# Reshaping an antibody against an HPt domain protein

The starting design is an antibody Fv that sits across a mostly helical face of an HPt domain-containing protein from Bacillota.

Target sequence: MVKRKMDIEAALSHLGGSKPLFDTLISGFYNQYSHVDDDIKKLLVTGNQEDARLLAHSIKGLSGNLGATELVEKSKALEVAIESDLNTKASDLKAFSKALNEVLEEIVRLLDEVDDAYEEWT

Starting design: VH: EVQLVESGGGLVQPGRSLTLSCGASGFTFSYDFMHWVRQAPGKGLEWVSGINDKGLYTGYADSVKGRFIISRDNAKNSLYLHMRSLTAEDTALYYCAKRSIRISDDGGRQTYWGQGTLVTVSS VL: QSVLTQPPSVSAAPGQKVAISCSGSTSILGKYPVSWYQQFPGTAPKLLLYDDNKRPSGIPDRFSGSKSGTSATLGITGLQTGDEAVYFCSTNLGLRPVMLFGGGTKLTVL

Modelled complex:
Amino acid sequence: MVKRKMDIEAALSHLGGSKPLFDTLISGFYNQYSHVDDDIKKLLVTGNQEDARLLAHSIKGLSGNLGATELVEKSKALEVAIESDLNTKASDLKAFSKALNEVLEEIVRLLDEVDDAYEEWT
Amino acid sequence: EVQLVESGGGLVQPGRSLTLSCGASGFTFSYDFMHWVRQAPGKGLEWVSGINDKGLYTGYADSVKGRFIISRDNAKNSLYLHMRSLTAEDTALYYCAKRSIRISDDGGRQTYWGQGTLVTVSS
Amino acid sequence: QSVLTQPPSVSAAPGQKVAISCSGSTSILGKYPVSWYQQFPGTAPKLLLYDDNKRPSGIPDRFSGSKSGTSATLGITGLQTGDEAVYFCSTNLGLRPVMLFGGGTKLTVL
């Protein structure tokens, strides 16, 4: 059984059940943040710790709006690791990246379900 | 600025295999969707295959599905097209193309093309 | 099967105007932006318009685009003999790594 990476019903409920608004939200998340793990890594490597923390914080909030509970958890752990300069930053970033990619895969699948003209393209 | 350089084309016999490469520079390769588009002599543009920025999803035209494999190596800024079981219908100029999906990069949503590499499948 | 349909040819005299159509389904053209390409013989396609009606730098304003319902249109005014080329419409399918192309329209300037 495939574990769901997003609580779609909860996310839709916040939007008054609007599928078009939900599709806009998840598409916008992908378009803007599909490489945010690389962005955070670059900020950490160049010594921009506070900007890296703020970006992790933003993903925590955004993933909450998407019903992406695991990404919320990994974003929170990463934010804390950056803020407190923990030695777990590298492993927390790796866990964050994994959770991020799982959400991105679910977003593509959800948007693919509404695009009938190319269902056979894989 | 943005440069896409295709290579690996040539003359091959039907039934053989060939691998095309596309080297990318002037942009963050790993952030963009990549495509192969071909044009047979005197014919229109035919989308062949695409791959998303993360390499998580691929697409293929029906005419090449099962025979061609697209791949990317983001560390080497390189895109590949592995072509098997070639036929004369695969004879074409093969273009590499890039597309950005970022909302905040309106100029990046333009599609950029290389100059192409010629594949001729003939006995 | 072509999802985007274009007339195979159009023609007009220098100084006149033409419109080149691109037809598709609501699920494609109603959802995704259209690009237009110009191609001269022996050369790579050149982007004329993106996002339905935006011109890249260097493209003159006599090239225009619009989209309504299931149809997109490339308009060319003040036709020049140098505009004789094949014109393709195209769309990218959002987060699917798929491009669609129309069959192309050959413009003859007589």

Numbering runs sequentially along each chain, not by an antibody scheme. The heavy-chain loops gather around target Y30 to D39 and reach across to N101, E105 and V108, while the light chain mainly covers target L111 to W121.

All structures and binding outcomes here are computed predictions, not measurements. Each variant is made from the best design so far, and its changes carry forward only if it improves on that design.

## 1. Heavy-chain K54→Y and light-chain L93→M

Heavy-chain K54, in CDR-H2, forms a salt bridge with target D37, rests against H35, and hydrogen-bonds to N101 and the S34 backbone. Light-chain L93, in CDR-L3, touches target Y118. Do K54→Y and L93→M compromise recognition?

Yes, predicted recognition suffers badly. The variant cannot be placed reliably, so its contacts are unknown. Losing the lysine's polar network is a plausible cause, though neither change is tested alone.

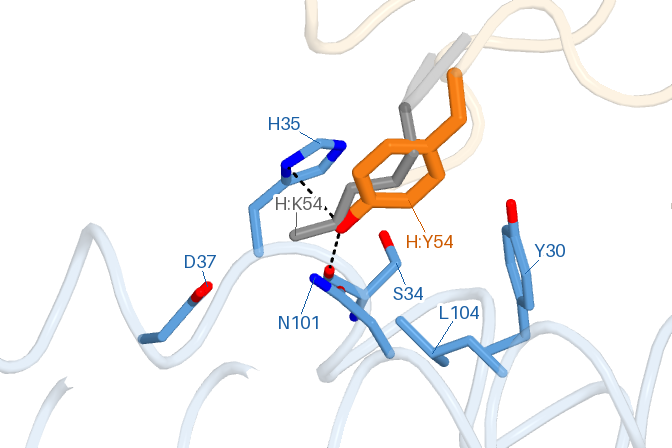
Heavy-chain K54→Y near target S34, H35, D37 and N101, with the old side chain gray, the new one orange and target residues blue. Only one of the repeated predictions is pictured each time, with dashes for its possible hydrogen bonds; some don't hold up in repeat predictions, and the text doesn't count them.

## 2. Heavy-chain D53→L and Y57→W

In CDR-H2, D53 hydrogen-bonds to target Y30, S34 and H35, while heavy-chain Y57 leans on target V108. Do D53→L and Y57→W bring stronger binding?

No, predicted binding weakens, and no dependable pose emerges. A leucine side chain cannot make the aspartate's hydrogen bonds, which may account for part of the loss.

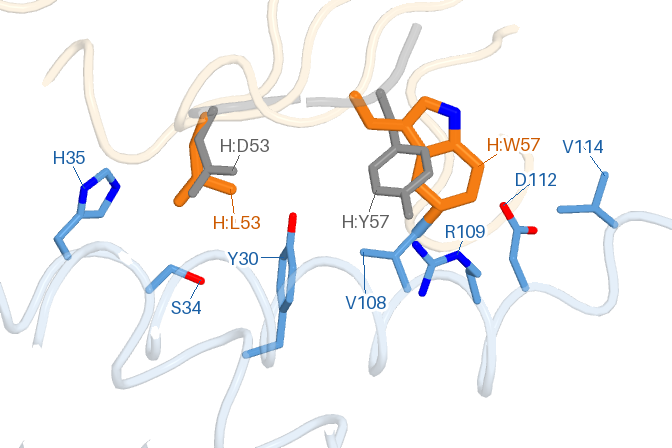
Heavy-chain D53→L and Y57→W with target Y30, S34, H35 and V108.

## 3. Heavy-chain D53→A and Y57→W

Here alanine replaces the same hydrogen-bonding aspartate, again with tryptophan in place of the tyrosine on target V108. Does this variant outperform the starting design?

No, it is predicted to underperform by a wide margin, and its placement is also uncertain. Since both variants share the tryptophan, alanine appears to be a poorer substitute than leucine, perhaps because it fills less space.

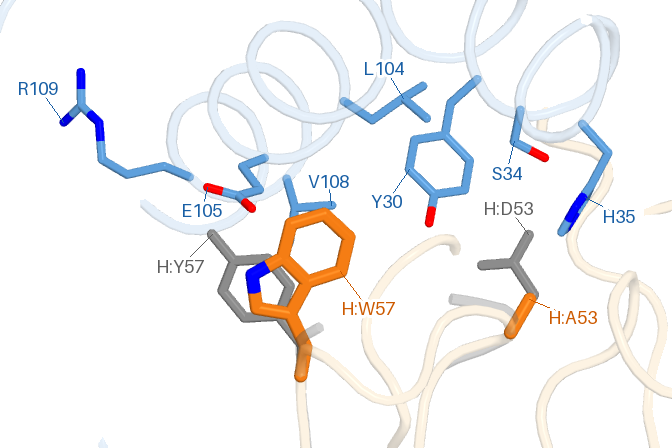
Heavy-chain D53→A and Y57→W, overlaid on the starting pose, with target Y30, S34, H35 and V108.

## 4. Heavy-chain G55→L and Y57→R

G55, also in CDR-H2, has no lasting contact with the target, and nearby Y57 meets target V108. True or false: G55→L with Y57→R makes a weaker binder?

False, predicted binding strengthens, and both changes carry forward. Heavy-chain L55 settles against target L104 and E105. Heavy-chain R57 keeps the contact with target V108 and adds a salt bridge to D112. The added nonpolar contact and charge pairing may outweigh some packing lost at target Y30, but their contributions cannot be separated.

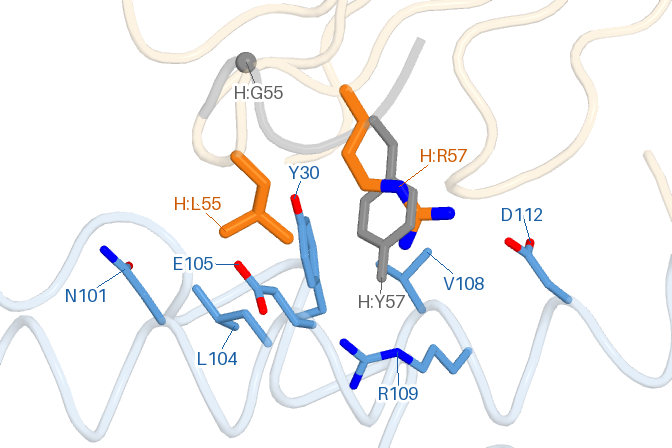
Heavy-chain G55→L and Y57→R with target L104, E105, V108 and D112.

## 5. Heavy-chain Y31→R and light-chain V98→A

Heavy-chain Y31, in CDR-H1, lies against target H35 and hydrogen-bonds to D39. Light-chain V98, in CDR-L3, only grazes target Y118. Do Y31→R and V98→A compromise recognition?

No, predicted recognition is about the same, and the changes are not kept. The arginine still meets target H35 and forms a salt bridge with D39, while the alanine makes no consistent contact. The pose shifts, however, and heavy-chain R102 loses its own bridge to target D39, so gains and losses may cancel.

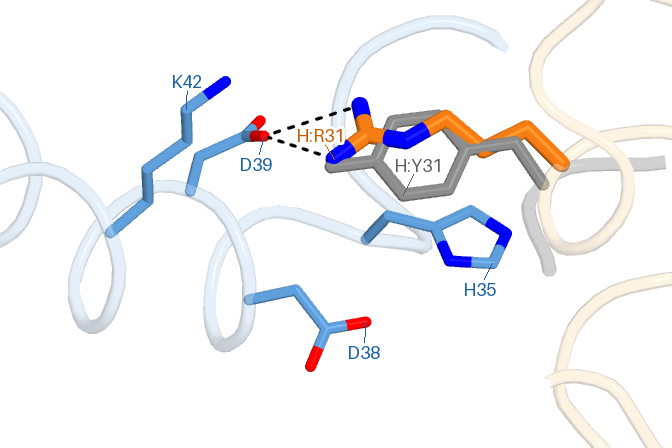
Heavy-chain Y31→R with target H35, D38, D39 and K42.

## 6. Heavy-chain L56→G

In the best design so far, L56 of CDR-H2 no longer holds a contact with the target. Does L56→G bring stronger binding?

Yes, stronger binding is predicted, and the change is kept. The glycine has no regular contact either, but heavy-chain F33, D53 and L55 all gain packing against target Y30. Glycine's backbone freedom may let the loop seat its neighbors better.

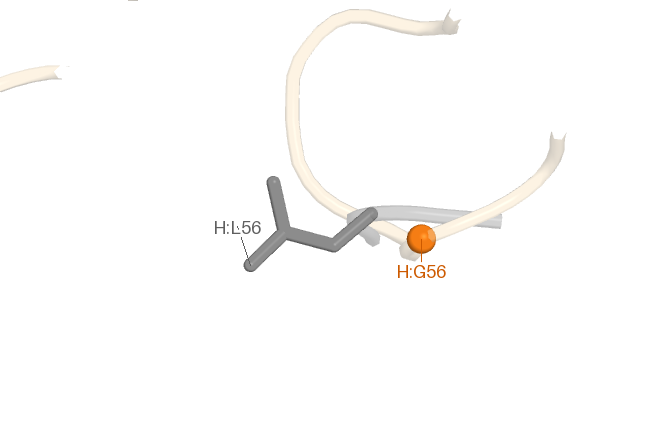
Heavy-chain L56→G, with no target residue close enough to draw.

## 7. Heavy-chain I103→Q and D105→P

In CDR-H3, I103 just brushes target Q32, and heavy-chain D105 has no stable partner on the target. Does the I103→Q and D105→P variant outperform the best design so far?

No, they are predicted to perform alike, so neither change is kept. The glutamine also brushes target Q32, and the proline stays unengaged. Both positions seem peripheral.

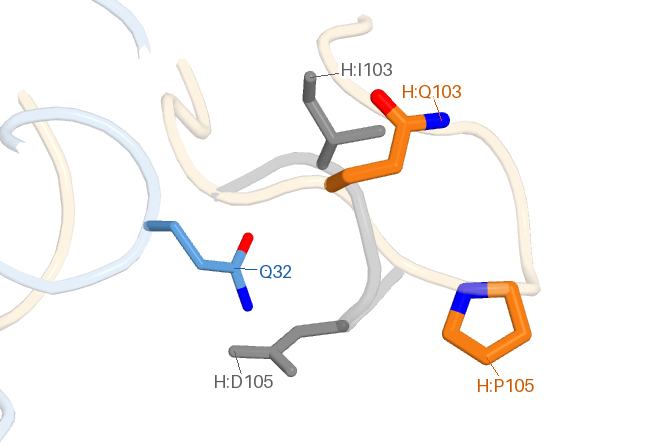
Heavy-chain I103→Q and D105→P with target Q32.

## 8. Heavy-chain D53→I

D53 nestles against target Y30 and H35, hydrogen-bonding to both and to S34. True or false: D53→I weakens binding?

True, modelled binding is weaker. The isoleucine holds none of those contacts, and heavy-chain K54 loses its bond to the target S34 backbone. A few contacts appear elsewhere, but this single change suggests that the site prefers a small hydrogen-bond acceptor to a branched hydrocarbon.

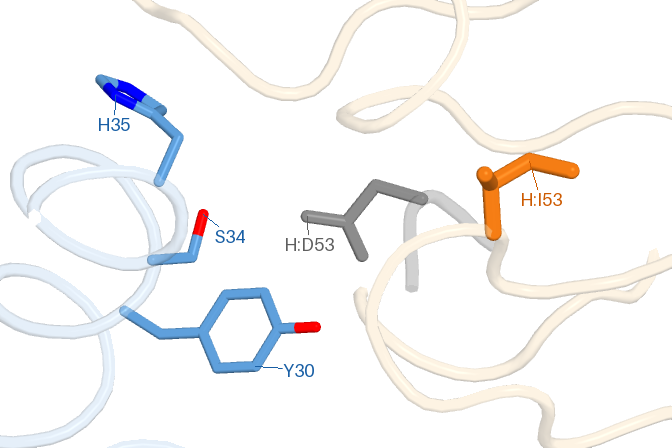
Heavy-chain D53→I with target Y30, S34 and H35.

## 9. Heavy-chain K54→T and I103→N

K54 now touches target L104 as well as S34, H35, D37 and N101, while heavy-chain I103 skims target Q32. Do K54→T and I103→N compromise recognition?

Yes, predicted recognition falls sharply. The threonine retains only the contact with target H35, and the asparagine hardly reaches target N31 and Q32. Losing the lysine is the likelier cause, since threonine has neither its reach nor its charge.

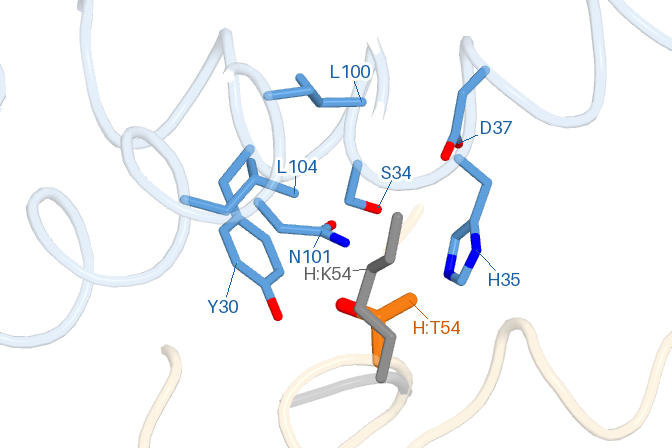
Heavy-chain K54→T with target S34, H35, D37, N101 and L104.

## 10. Heavy-chain N52→D and I103→Q

N52, in CDR-H2, makes only glancing contact with target Y30, as heavy-chain I103 does with target Q32. Do N52→D and I103→Q bring stronger binding?

Yes, predicted binding improves, and both carry forward. The new side chains touch the target as lightly as the old ones. Heavy-chain L55 gains target V108, but other packing is lost, so the contacts do not really explain the gain. The neutral result with glutamine in variant 7 points toward the aspartate without isolating it.

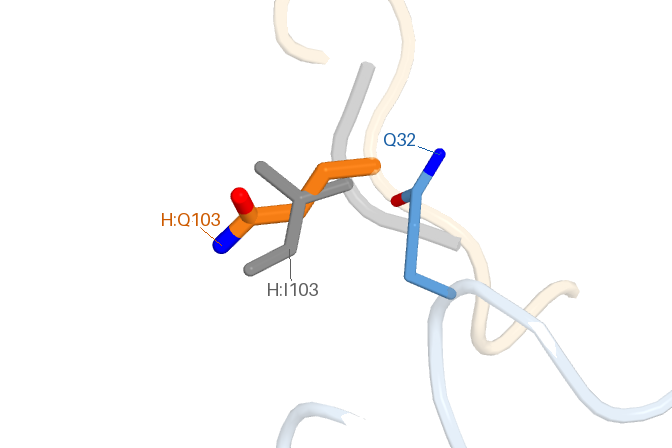
Heavy-chain I103→Q with target Q32.

## 11. Light-chain L95→Y and L100→F

In CDR-L3, L95 rests on target Y30 and V108, while light-chain L100 has no persistent target contact. Does the L95→Y and L100→F variant outperform the best design so far?

No, it underperforms in the prediction. The tyrosine spreads over more of the target, hydrogen-bonding to N31 and the S27 backbone, and the phenylalanine reaches target Y118 and W121. Yet heavy-chain contacts with target N31, H35 and D39 are lost, so the larger rings may disturb the heavy chain's fit.

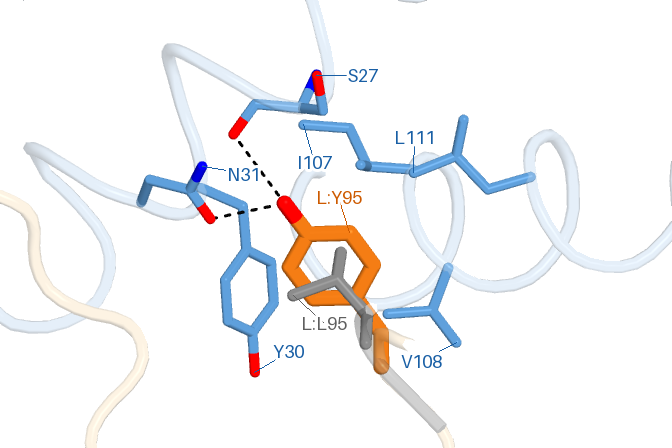
Light-chain L95→Y with target S27, Y30, N31, V108 and L111.

## 12. Heavy-chain D53→K and light-chain Y32→F

Heavy-chain D53 hydrogen-bonds to target Y30, S34 and H35, and light-chain Y32, in CDR-L1, to target D115. True or false: D53→K with Y32→F makes a weaker binder?

True, predicted binding is much weaker. The lysine touches target Y30 and makes backbone-mediated bonds with N31 and H35, but the aspartate's network is gone. The phenylalanine, lacking a hydroxyl, trades the bond to target D115 for contact with A117. Either loss could matter.

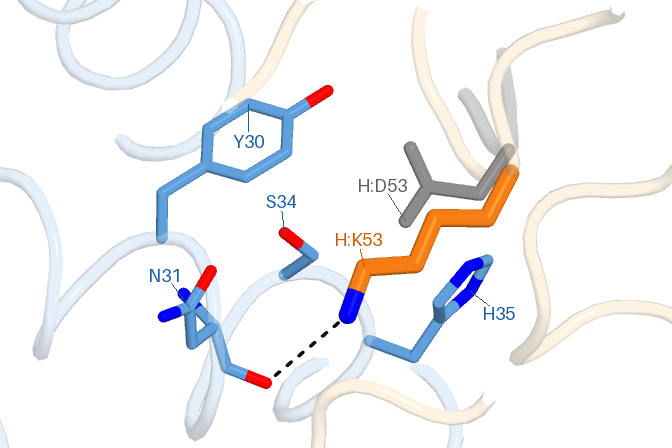
Heavy-chain D53→K with target Y30, N31, S34 and H35.

## 13. Heavy-chain Y31→L

Y31 now lies across target H35, D38 and D39 and hydrogen-bonds to the last of these. Does Y31→L compromise recognition?

Yes, predicted recognition drops steeply. Leucine keeps only the contact with target H35. This acidic patch seems to need a long side chain that can donate a hydrogen bond, which also fits the tolerance of arginine in variant 5.

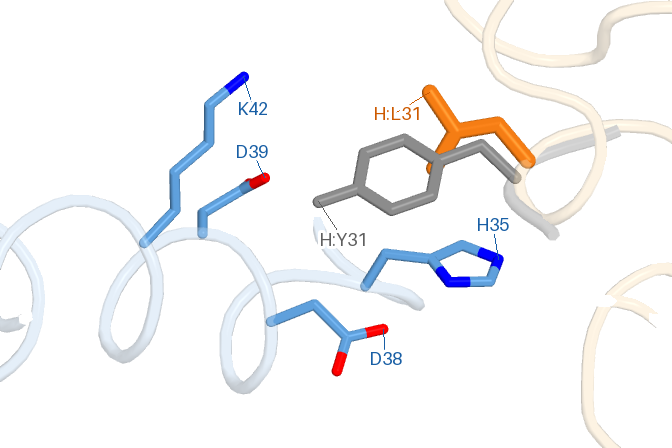
Heavy-chain Y31→L with target H35, D38, D39 and K42.

## 14. Heavy-chain Y31→H and D53→G

These changes replace the tyrosine spanning target H35, D38 and D39 and the aspartate bonded to target Y30, S34 and H35. Do they bring stronger binding?

No, predicted binding weakens greatly. The histidine meets only target H35, which the glycine scarcely reaches. Histidine may be too short to bond with target D39, and glycine has no side chain to offer, so both could contribute.

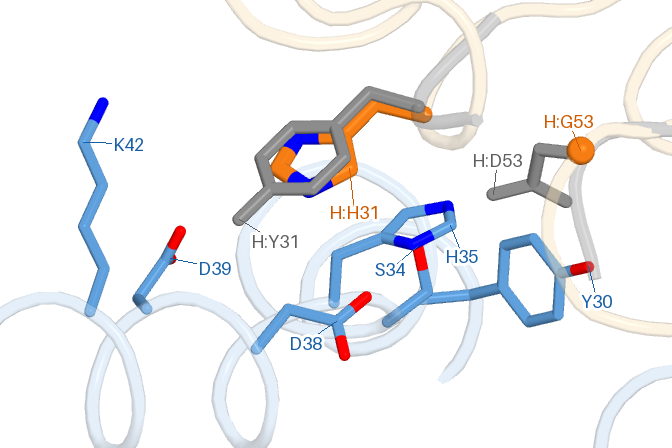
Heavy-chain Y31→H and D53→G with target Y30, S34, H35, D38 and D39.

## What this target wants

The best design overall is variant 10, predicted to bind far better than the start, with a confidently modelled interface. It carries heavy-chain N52→D, G55→L, L56→G, Y57→R and I103→Q.

Final design: VH: EVQLVESGGGLVQPGRSLTLSCGASGFTFSYDFMHWVRQAPGKGLEWVSGIDDKLGRTGYADSVKGRFIISRDNAKNSLYLHMRSLTAEDTALYYCAKRSIRQSDDGGRQTYWGQGTLVTVSS VL: QSVLTQPPSVSAAPGQKVAISCSGSTSILGKYPVSWYQQFPGTAPKLLLYDDNKRPSGIPDRFSGSKSGTSATLGITGLQTGDEAVYFCSTNLGLRPVMLFGGGTKLTVL

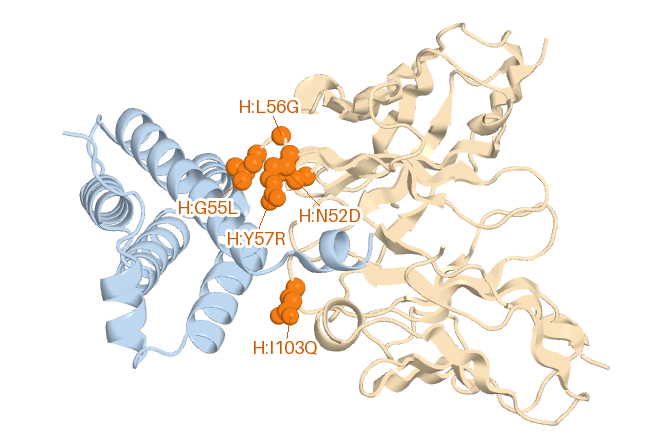
The whole final complex, with the target pale blue, the binder pale orange and side chains that differ from the start as orange spheres.

The predictions favor a polar core on the heavy chain: tyrosine at 31 reaching target D39, aspartate at 53 bonding to target Y30, S34 and H35, and lysine at 54 pairing with target D37. Beside that core, they favor leucine at 55 over target Y30, L104 and V108 together with arginine at 57 facing target D112, and a flexible glycine between them. Heavy-chain D52 and Q103 help as a pair, for unclear reasons. On the light chain, the favored design keeps L95 against target Y30 and V108, while light-chain K31, Y32 and R96 offer positive charge and hydrogen bonds to the acidic target residues D112, D115 and D116.

The predictions argue against replacing heavy-chain D53 or K54, shortening heavy-chain Y31, or placing aromatic rings at light-chain 95 and 100 together. New contacts appear to pay off when they leave the core's hydrogen bonds and charge pairs in place.